Substitutions in a minibinder against the protease Prp

The target is the ribosomal processing cysteine protease Prp from Alicyclobacillaceae, possibly one domain of the full protein.

Target sequence: MIRVKVQRDRRGRIRRLKVSGHAGWSEAGQDIVCAAVSALTLNLVNSCQSLLGVSLPATARNGFLDLDVPPDLPDEISDQVQLLLESCVFGLWQTAVQYRHHVTMSGEVKGRWNAC

The site is mostly helical, with hydrophobic side chains set among small and polar ones. The starting binder, 93 residues long, meets it with its second and third helices.

Starting binder: SIKRKELKEIMEFILNFAFDYFFREFPDASEKIKKHAKIFYNILKEQAELIFKILDKKKYDDEKFFKKAFLYFKNLIKQKINFLISLVKKENQ

A model of the two together, with the target as the first chain:
Amino acid sequence: MIRVKVQRDRRGRIRRLKVSGHAGWSEAGQDIVCAAVSALTLNLVNSCQSLLGVSLPATARNGFLDLDVPPDLPDEISDQVQLLLESCVFGLWQTAVQYRHHVTMSGEVKGRWNAC
Amino acid sequence: SIKRKELKEIMEFILNFAFDYFFREFPDASEKIKKHAKIFYNILKEQAELIFKILDKKKYDDEKFFKKAFLYFKNLIKQKINFLISLVKKENQ
Repeated sequence: MIRVKVQRDRRGRIRRLKVSGHAGWSEAGQDIVCAAVSALTLNLVNSCQSLLGVSLPATARNGFLDLDVPPDLPDEISDQVQLLLESCVFGLWQTAVQYRHHVTMSGEVKGRWNAC
Repeated sequence: SIKRKELKEIMEFILNFAFDYFFREFPDASEKIKKHAKIFYNILKEQAELIFKILDKKKYDDEKFFKKAFLYFKNLIKQKINFLISLVKKENQ
């Protein structure tokens, strides 16, 4: 079971994203769901670094992410980071919907995409 | 400068092109892999729609911010396609 936990501040900005439960994932390379989740988490971290120039406090490896968002990022950078985070959380949520027996989400999952 | 509408159309084109490429080049992929490919396509399509919805609400400098969101999404598509191709190759071993 892959577990995704989302924490947000009072403004609704994502402050922590934790993805776990991938033990043994890379051994077989056969778990489609684990690979789908890993693509989202690794792409998020890599894109923050390469596209935004932001190294978020994070531990990231195949099937695992524990990420914190500093509260003091400049507004434009924070907005760009939040766009990527919201897209990632939405992708994880859709993955959980499609693969409900393999992925569960908890915490403050709903974001900007829910109000539309 | 590239308008927001044109970037959206280009992103949708790349998504469709990548998945049309996969189905055309690997017609012998198992039905299991084809089913997952369709699921990945639908998720990516909805993620692209979300990105543009958020950008419309924020009213940022369209070209700069959209270019970064576009590259993020393009890299995600590439990663999903490469994974699907790897599944077909394993299946053929």

All structures and outcomes here are predictions from computer-generated interfaces, not measurements. Each mutant is compared with the parent, the best design so far, and substitutions are always in the binder.

1. Ile33 has no steady target contact, while Leu50 rests on target Phe90 and Trp113. With Ile33→Thr and Leu50→Phe, would the binder be predicted to hold on more firmly? Yes, much more firmly, and this mutant becomes the parent. Phe50 keeps both aromatic partners and adds target Glu86 and Ser87, while Thr33 makes no steady contact. The larger ring probably fills this patch better, though the substitutions are not tested separately.

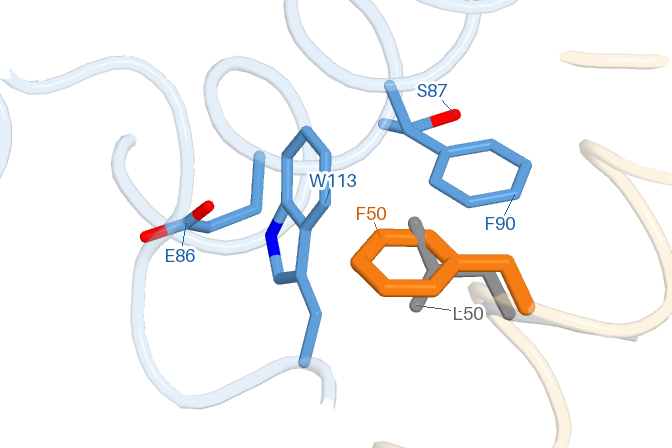
Leu50→Phe beside target Glu86, Ser87, Phe90 and Trp113, with the old side chain gray, the new one orange and target residues blue. Each close-up shows one of several predicted models, with close polar atoms joined by dashes; the discussion ignores those that don't recur across predictions.

2. Ile43 lies against target Gln94, Thr95 and Gln98. Gln47 touches target Phe90 and Gly91 and hydrogen-bonds to the Ser87 backbone, and Phe65 covers target Glu76, Asp79, Gln80 and Leu83. Do Ile43→Ala, Gln47→Leu and Phe65→Leu strengthen predicted binding? No, it gets much weaker, and no reliable bound arrangement emerges. Shrinking two hydrophobic side chains while removing a hydrogen bond may leave too little to seat the binder.

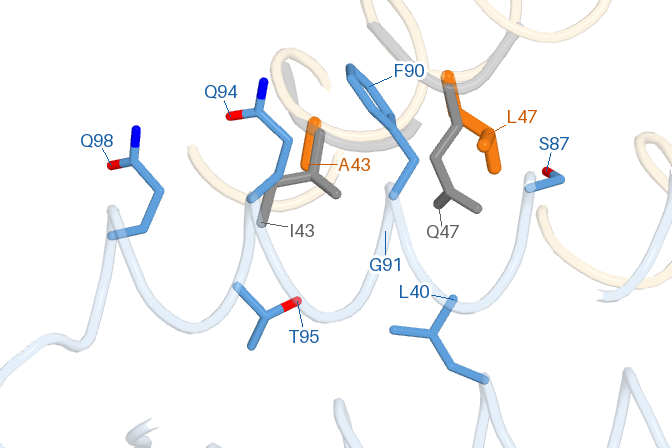
Gln47→Leu and Ile43→Ala overlaid on the parent's pose, near target Leu40, Ser87, Phe90, Gly91, Gln94 and Thr95.

3. Lys57 touches target Cys116 and hydrogen-bonds to the Ala115 backbone, whereas Ser86 has no steady partner. Suppose Lys57→Arg and Ser86→Ala were introduced: what would happen to predicted binding? Probably little change, so the parent stays. Arg57 bonds to the backbone of target Trp113 and Cys116, and Ala86 gains no contact. Trading hydrogen bonds along the target's tail seems to bring no net benefit.

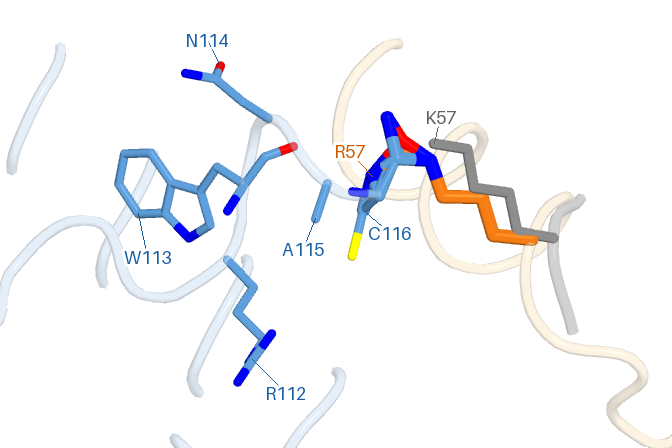
Lys57→Arg beside the target stretch from Arg112 to Cys116.

4. Ile39 contacts target Gln98 and Tyr99, Glu46 meets target Gln94, and Phe50 covers target Glu86, Ser87, Phe90 and Trp113. Is predicted binding diminished in the mutant with Ile39→Ala, Glu46→Lys and Phe50→Leu? Yes, greatly. Ala39 loses target Tyr99, Lys46 shifts to target Phe90, and Leu50 gives up target Glu86 and Ser87. This fits a preference for the ring at position 50, although the other substitutions may share the cost.

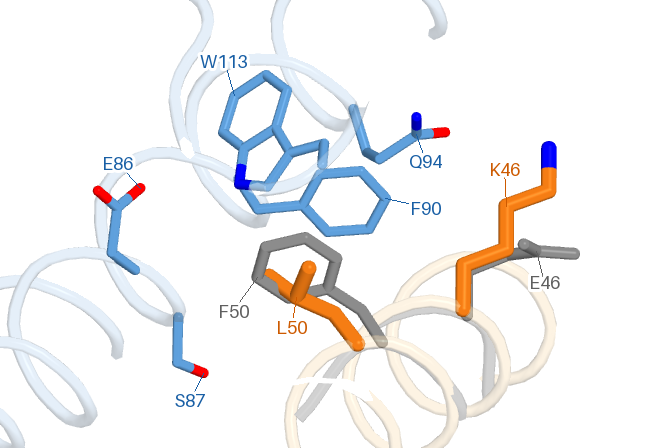
Phe50→Leu and Glu46→Lys with target Glu86, Ser87, Phe90, Gln94 and Trp113.

5. His36 touches target Ile32 and hydrogen-bonds to Tyr99. Phe65 sits by target Glu76, Asp79, Gln80 and Leu83, and Gln79 grazes target Ala39 and Asn43. What do His36→Glu, Phe65→Tyr and Gln79→Glu do to predicted binding? They weaken it sharply, leaving the binder's placement uncertain. Glutamate cannot reproduce histidine's ring packing, and two new carboxylates may be costly to shield from water. The added hydroxyl could also contribute.

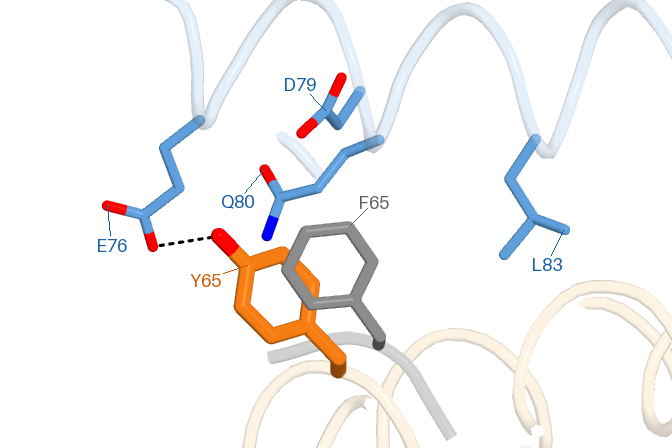
Phe65→Tyr among target Glu76, Asp79, Gln80 and Leu83.

6. Lys53 only brushes target Cys116, and Leu87 leans on target Ile32. Had the parent carried Lys53→Arg and Leu87→Gln, would its modelled grip be firmer? No, about as firm as before, and neither is kept. Arg53 has no steady partner, and Gln87 leaves target Ile32 for a glancing contact with Gln30. Both positions appear to be forgiving edges of the interface.

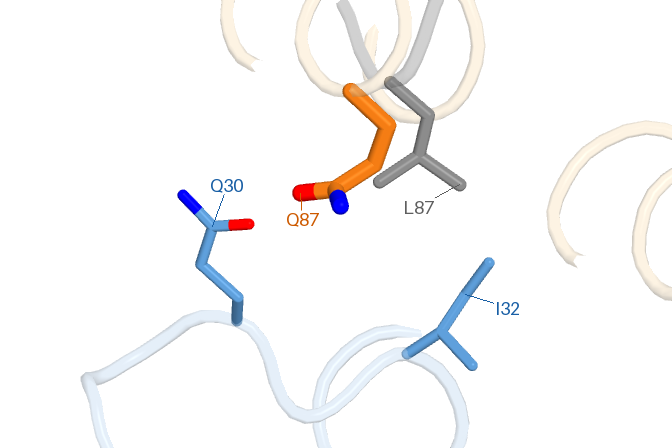
Leu87→Gln near target Gln30 and Ile32.

7. Gln47 hydrogen-bonds to the backbone of target Ser87 and touches Phe90 and Gly91. Ile54 skims target Leu83 and Glu86, and Phe83 rests on target Ile32 and Ala35. Do Gln47→Met, Ile54→Leu and Phe83→Val strengthen predicted binding? Yes, they do, and all three pass into the new parent. Met47 gives up the hydrogen bond but reaches target Leu40 while keeping Phe90 and Gly91. Leu54 settles against target Leu83, and Val83 keeps both partners of the old ring. Better hydrophobic fit is a likely reason, though no single substitution can be credited.

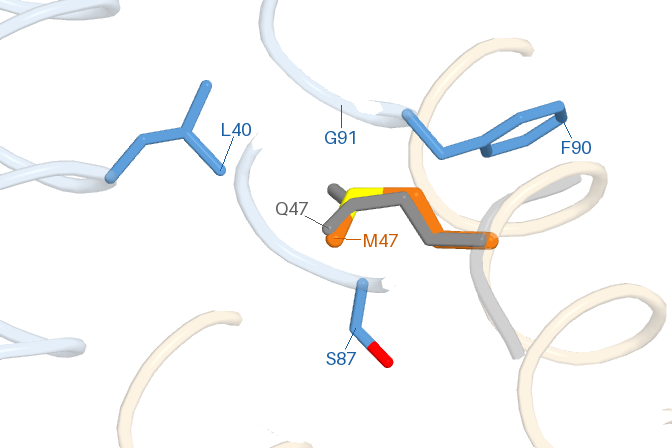
Gln47→Met with target Leu40, Ser87, Phe90 and Gly91.

8. Lys32 has no steady target contact, Leu55 touches target Leu83, and Lys57 now only grazes target Arg112 and Trp113. If Lys32→Glu, Leu55→Met and Lys57→Arg were introduced, what would become of predicted binding? It would hardly change, so the parent is retained. Glu32 brushes target Gly29, Met55 keeps target Leu83, and Arg57 bonds to the backbone of target Arg112. Methionine apparently does leucine's job, and arginine again offers no evident advantage.

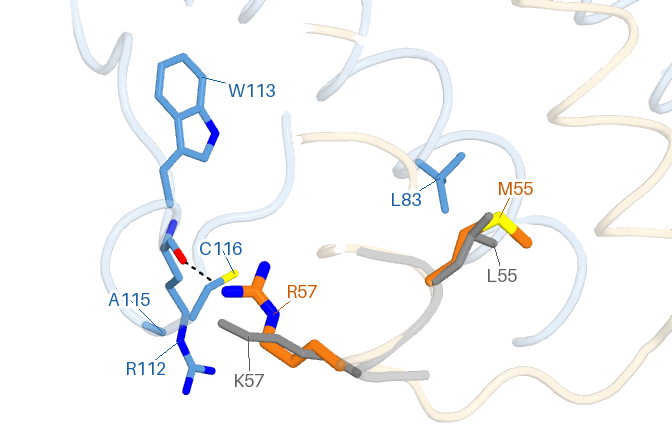
Lys57→Arg and Leu55→Met near target Leu83, Arg112, Trp113, Ala115 and Cys116.

9. Ile2 in the opening loop, Phe17 in the first helix and Ala48 in the second all lack steady target contacts. Do Ile2→Arg, Phe17→Ser and Ala48→Ile diminish predicted binding? Yes, severely, and the model finds no convincing complex. Interface contacts do not explain this. Removing a large hydrophobic side chain and enlarging a small one may disturb the binder's own fold.

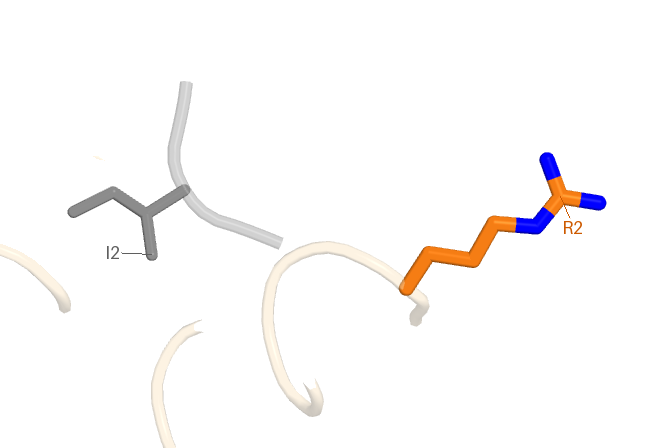
Ile2→Arg overlaid on the parent's pose, with no target residue close enough to draw.

10. Phe40 contacts target Ile32, Ala36 and Tyr99, and Phe65 contacts target Gln80 and Leu83. Tyr72 spans target Asn43, Ser47, Leu84 and Ser87, with a backbone hydrogen bond to Asn43. What do Phe40→Arg, Phe65→Leu and Tyr72→Lys do to predicted binding? They weaken it drastically, with no dependable docking. Three rings disappear and two positive charges arrive on uncharged patches, which probably suits the site poorly.

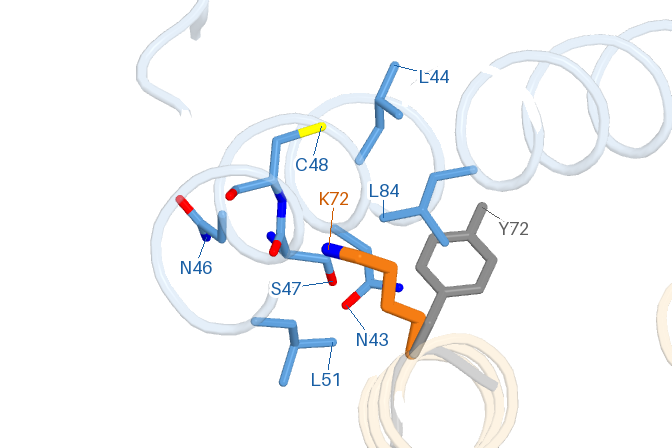
Tyr72→Lys overlaid on the parent's pose, near target Asn43, Leu44, Ser47, Leu51 and Leu84.

11. Phe40 sits on target Ile32, Ala36 and Tyr99, Phe65 on target Gln80 and Leu83, and Asn75 just reaches target Asn43. Would Phe40→Met, Phe65→Leu and Asn75→Leu give a firmer predicted hold? No, a less firm one. Met40 retains only target Ile32, Leu65 keeps both partners, and Leu75 skims target Asn43 and Ser47. Lost coverage at position 40 is the most visible explanation, although the smaller side chain at 65 may also matter.

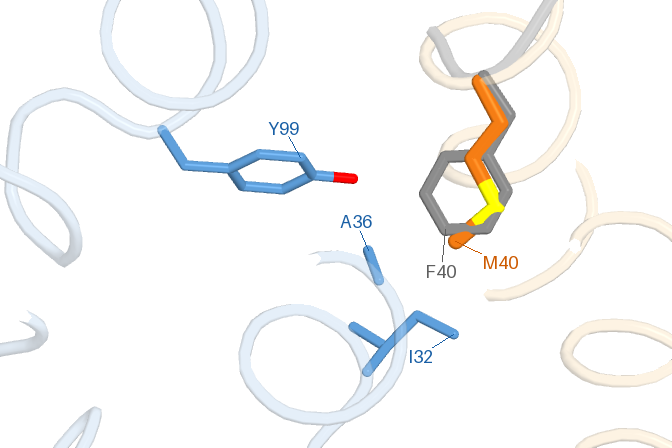
Phe40→Met beside target Ile32, Ala36 and Tyr99.

12. Phe50 lies on target Glu86, Ser87, Phe90 and Trp113, Phe65 on target Gln80 and Leu83, and Leu76 on target Leu40 and Asn43. Do Phe50→Tyr, Phe65→Tyr and Leu76→Phe strengthen predicted binding? No, it becomes far weaker, and the binder has no trustworthy position. All three add bulk, and the hydroxyls may crowd the interface or be buried without partners.

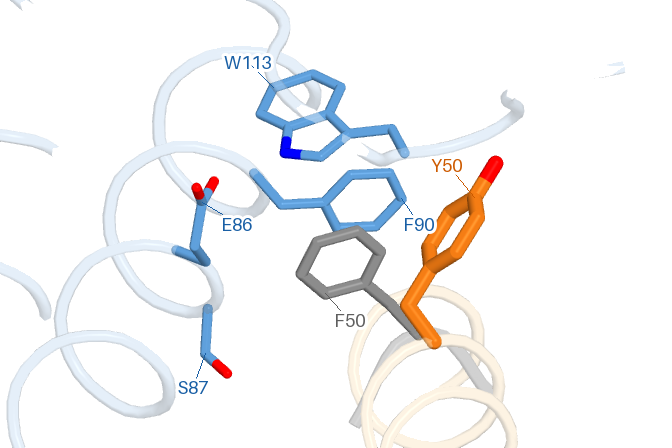
Phe50→Tyr overlaid on the parent's pose, with target Glu86, Ser87, Phe90 and Trp113.

13. His36 and Phe40 both touch target Ile32 and Tyr99, with His36 hydrogen-bonding to the tyrosine and Phe40 also reaching target Ala36. Suppose His36→Asn and Phe40→Pro were made: how would predicted binding respond? It would probably weaken greatly, as no credible complex forms in the model. Both rings are lost, and proline, lacking a backbone amide hydrogen, may distort the second helix.

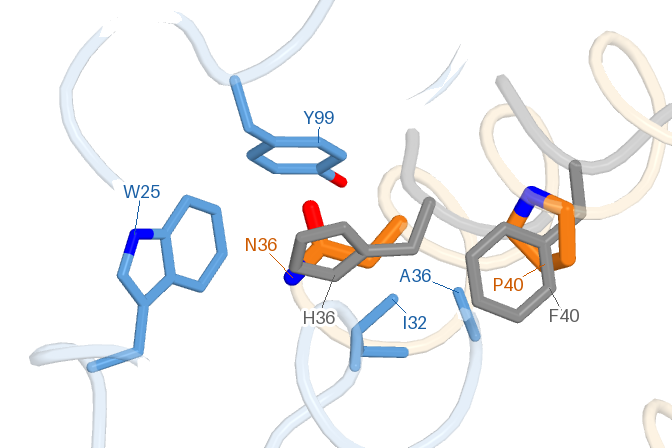
His36→Asn and Phe40→Pro near target Trp25, Ile32, Ala36 and Tyr99.

14. Glu6 in the first helix, Lys59 in a loop and Ala69 in the third helix have no steady target partners. Is predicted binding diminished with Glu6→Ile, Lys59→Gly and Ala69→Val? No, it is essentially unchanged, and the parent stays. Val69 grazes target Leu83, the other two make no steady contact, and binder Lys68 gains a hydrogen bond to the backbone of target Leu51. These positions seem to have little bearing on the interface.

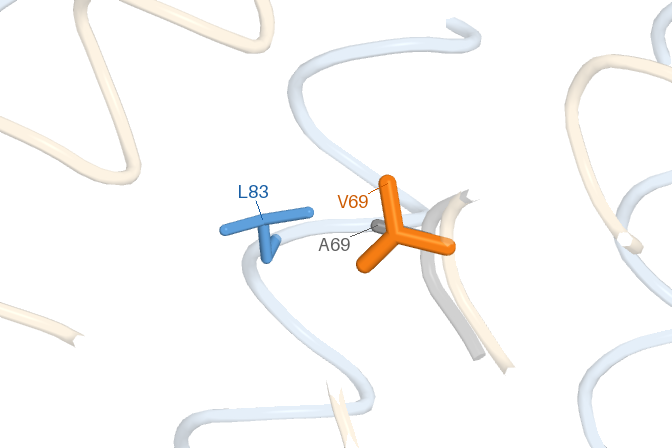
Ala69→Val beside target Leu83.

15. Lys32 has no steady partner, Met47 nestles against target Leu40, Phe90 and Gly91, and Ile51 touches target Ser87. What do Lys32→Asp, Met47→Arg and Ile51→Leu do to predicted binding? They weaken it heavily, and the binding arrangement is unresolved. Arginine is the likeliest cause, since it brings a bulky charged group to a largely nonpolar spot, and position 32 has already tolerated an acid in mutant 8.

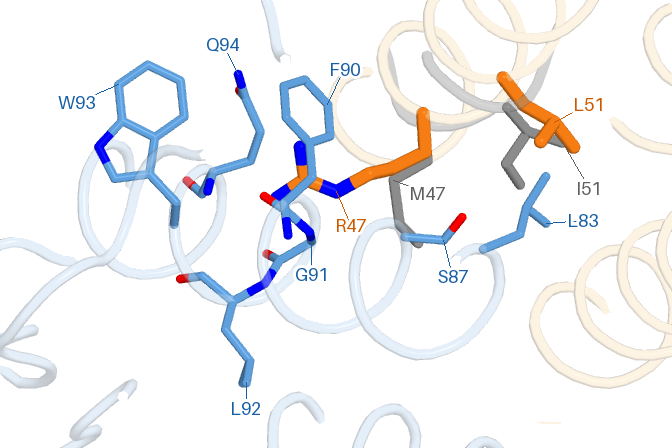
Met47→Arg and Ile51→Leu overlaid on the parent's pose, near target Leu83, Ser87, Phe90, Gly91 and Gln94.

16. Ile39 meets target Gln98 and Tyr99, Ile51 meets target Ser87, and Leu76 meets target Leu40 and Asn43. With Ile39→Val, Ile51→Thr and Leu76→Phe, would the binder be expected to hold more firmly? No, less firmly. Val39 and Phe76 keep the same partners, and Thr51 adds target Leu83 and a hydrogen bond to Ser87. However, binder Met47 loses target Phe90, and binder Tyr72 loses target Ser87. New contacts may fail to compensate for this disturbed central packing.

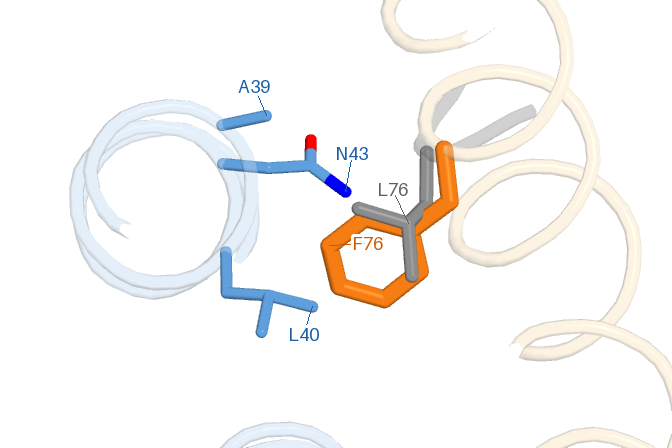
Leu76→Phe with target Ala39, Leu40 and Asn43.

17. Ile43 fits against target Gln94, Thr95 and Gln98, while Asn75 lightly touches target Asn43. Do Ile43→Tyr and Asn75→Lys strengthen predicted binding? No, it gets much weaker, with no reliable placement on the target. Tyrosine may be too large for this space, though the lysine could contribute. Alanine at 43 also appears in a far weaker mutant, which hints that a medium-sized side chain fits best.

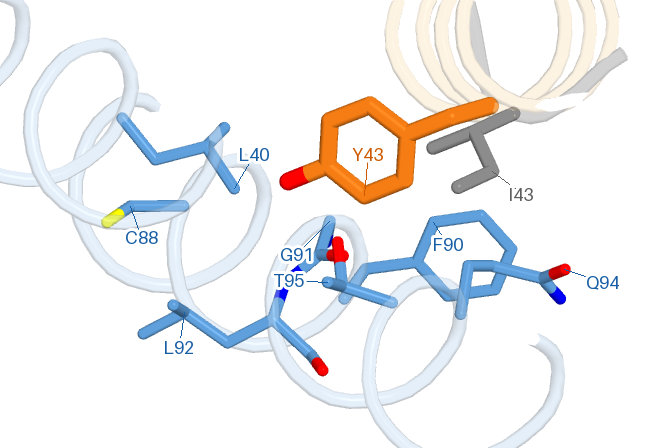
Ile43→Tyr overlaid on the parent's pose, near target Leu40, Phe90, Gly91, Gln94 and Thr95.

The best design overall is mutant 7, which carries Ile33→Thr, Gln47→Met, Leu50→Phe, Ile54→Leu and Phe83→Val. It is predicted to bind far better than the starting design, and its interface is modelled with confidence.

Final binder: SIKRKELKEIMEFILNFAFDYFFREFPDASEKTKKHAKIFYNILKEMAEFIFKLLDKKKYDDEKFFKKAFLYFKNLIKQKINVLISLVKKENQ

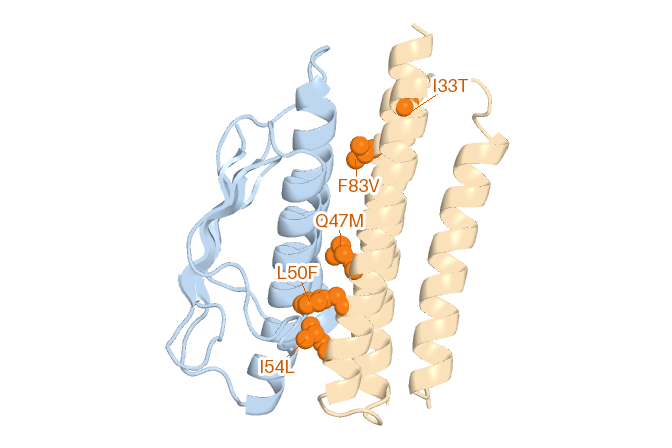
The final complex, with the target pale blue, the binder pale orange and side chains that differ from the start as orange spheres.

What does this target want from a binder? The predictions favor closely fitted, mostly hydrophobic side chains, though every mutant combines substitutions, so individual preferences are inferred. On the binder's second helix, they favor Phe50 against target Phe90 and Trp113, flexible Met47 reaching target Leu40, and medium-sized Ile43 against target Gln94 and Thr95. Binder His36, Ile39 and Phe40 cover target Tyr99 and its surroundings, while binder Leu54 and Leu55 cover target Leu83.

On the third helix, the predictions favor keeping Phe65 by target Gln80 and Leu83, Tyr72 across target Asn43 and Leu84, and Leu76 on target Leu40. Valine suffices at binder position 83, and peripheral positions such as 53, 57 and 87 allow some variation.

The predictions disfavor mutants that put charge at binder positions 36, 40, 47 or 72, tyrosine at 43, 50 or 65, or proline in the second helix. They also suggest caution with residues that may support the binder's fold, and give little reason to trade good packing for an extra hydrogen bond.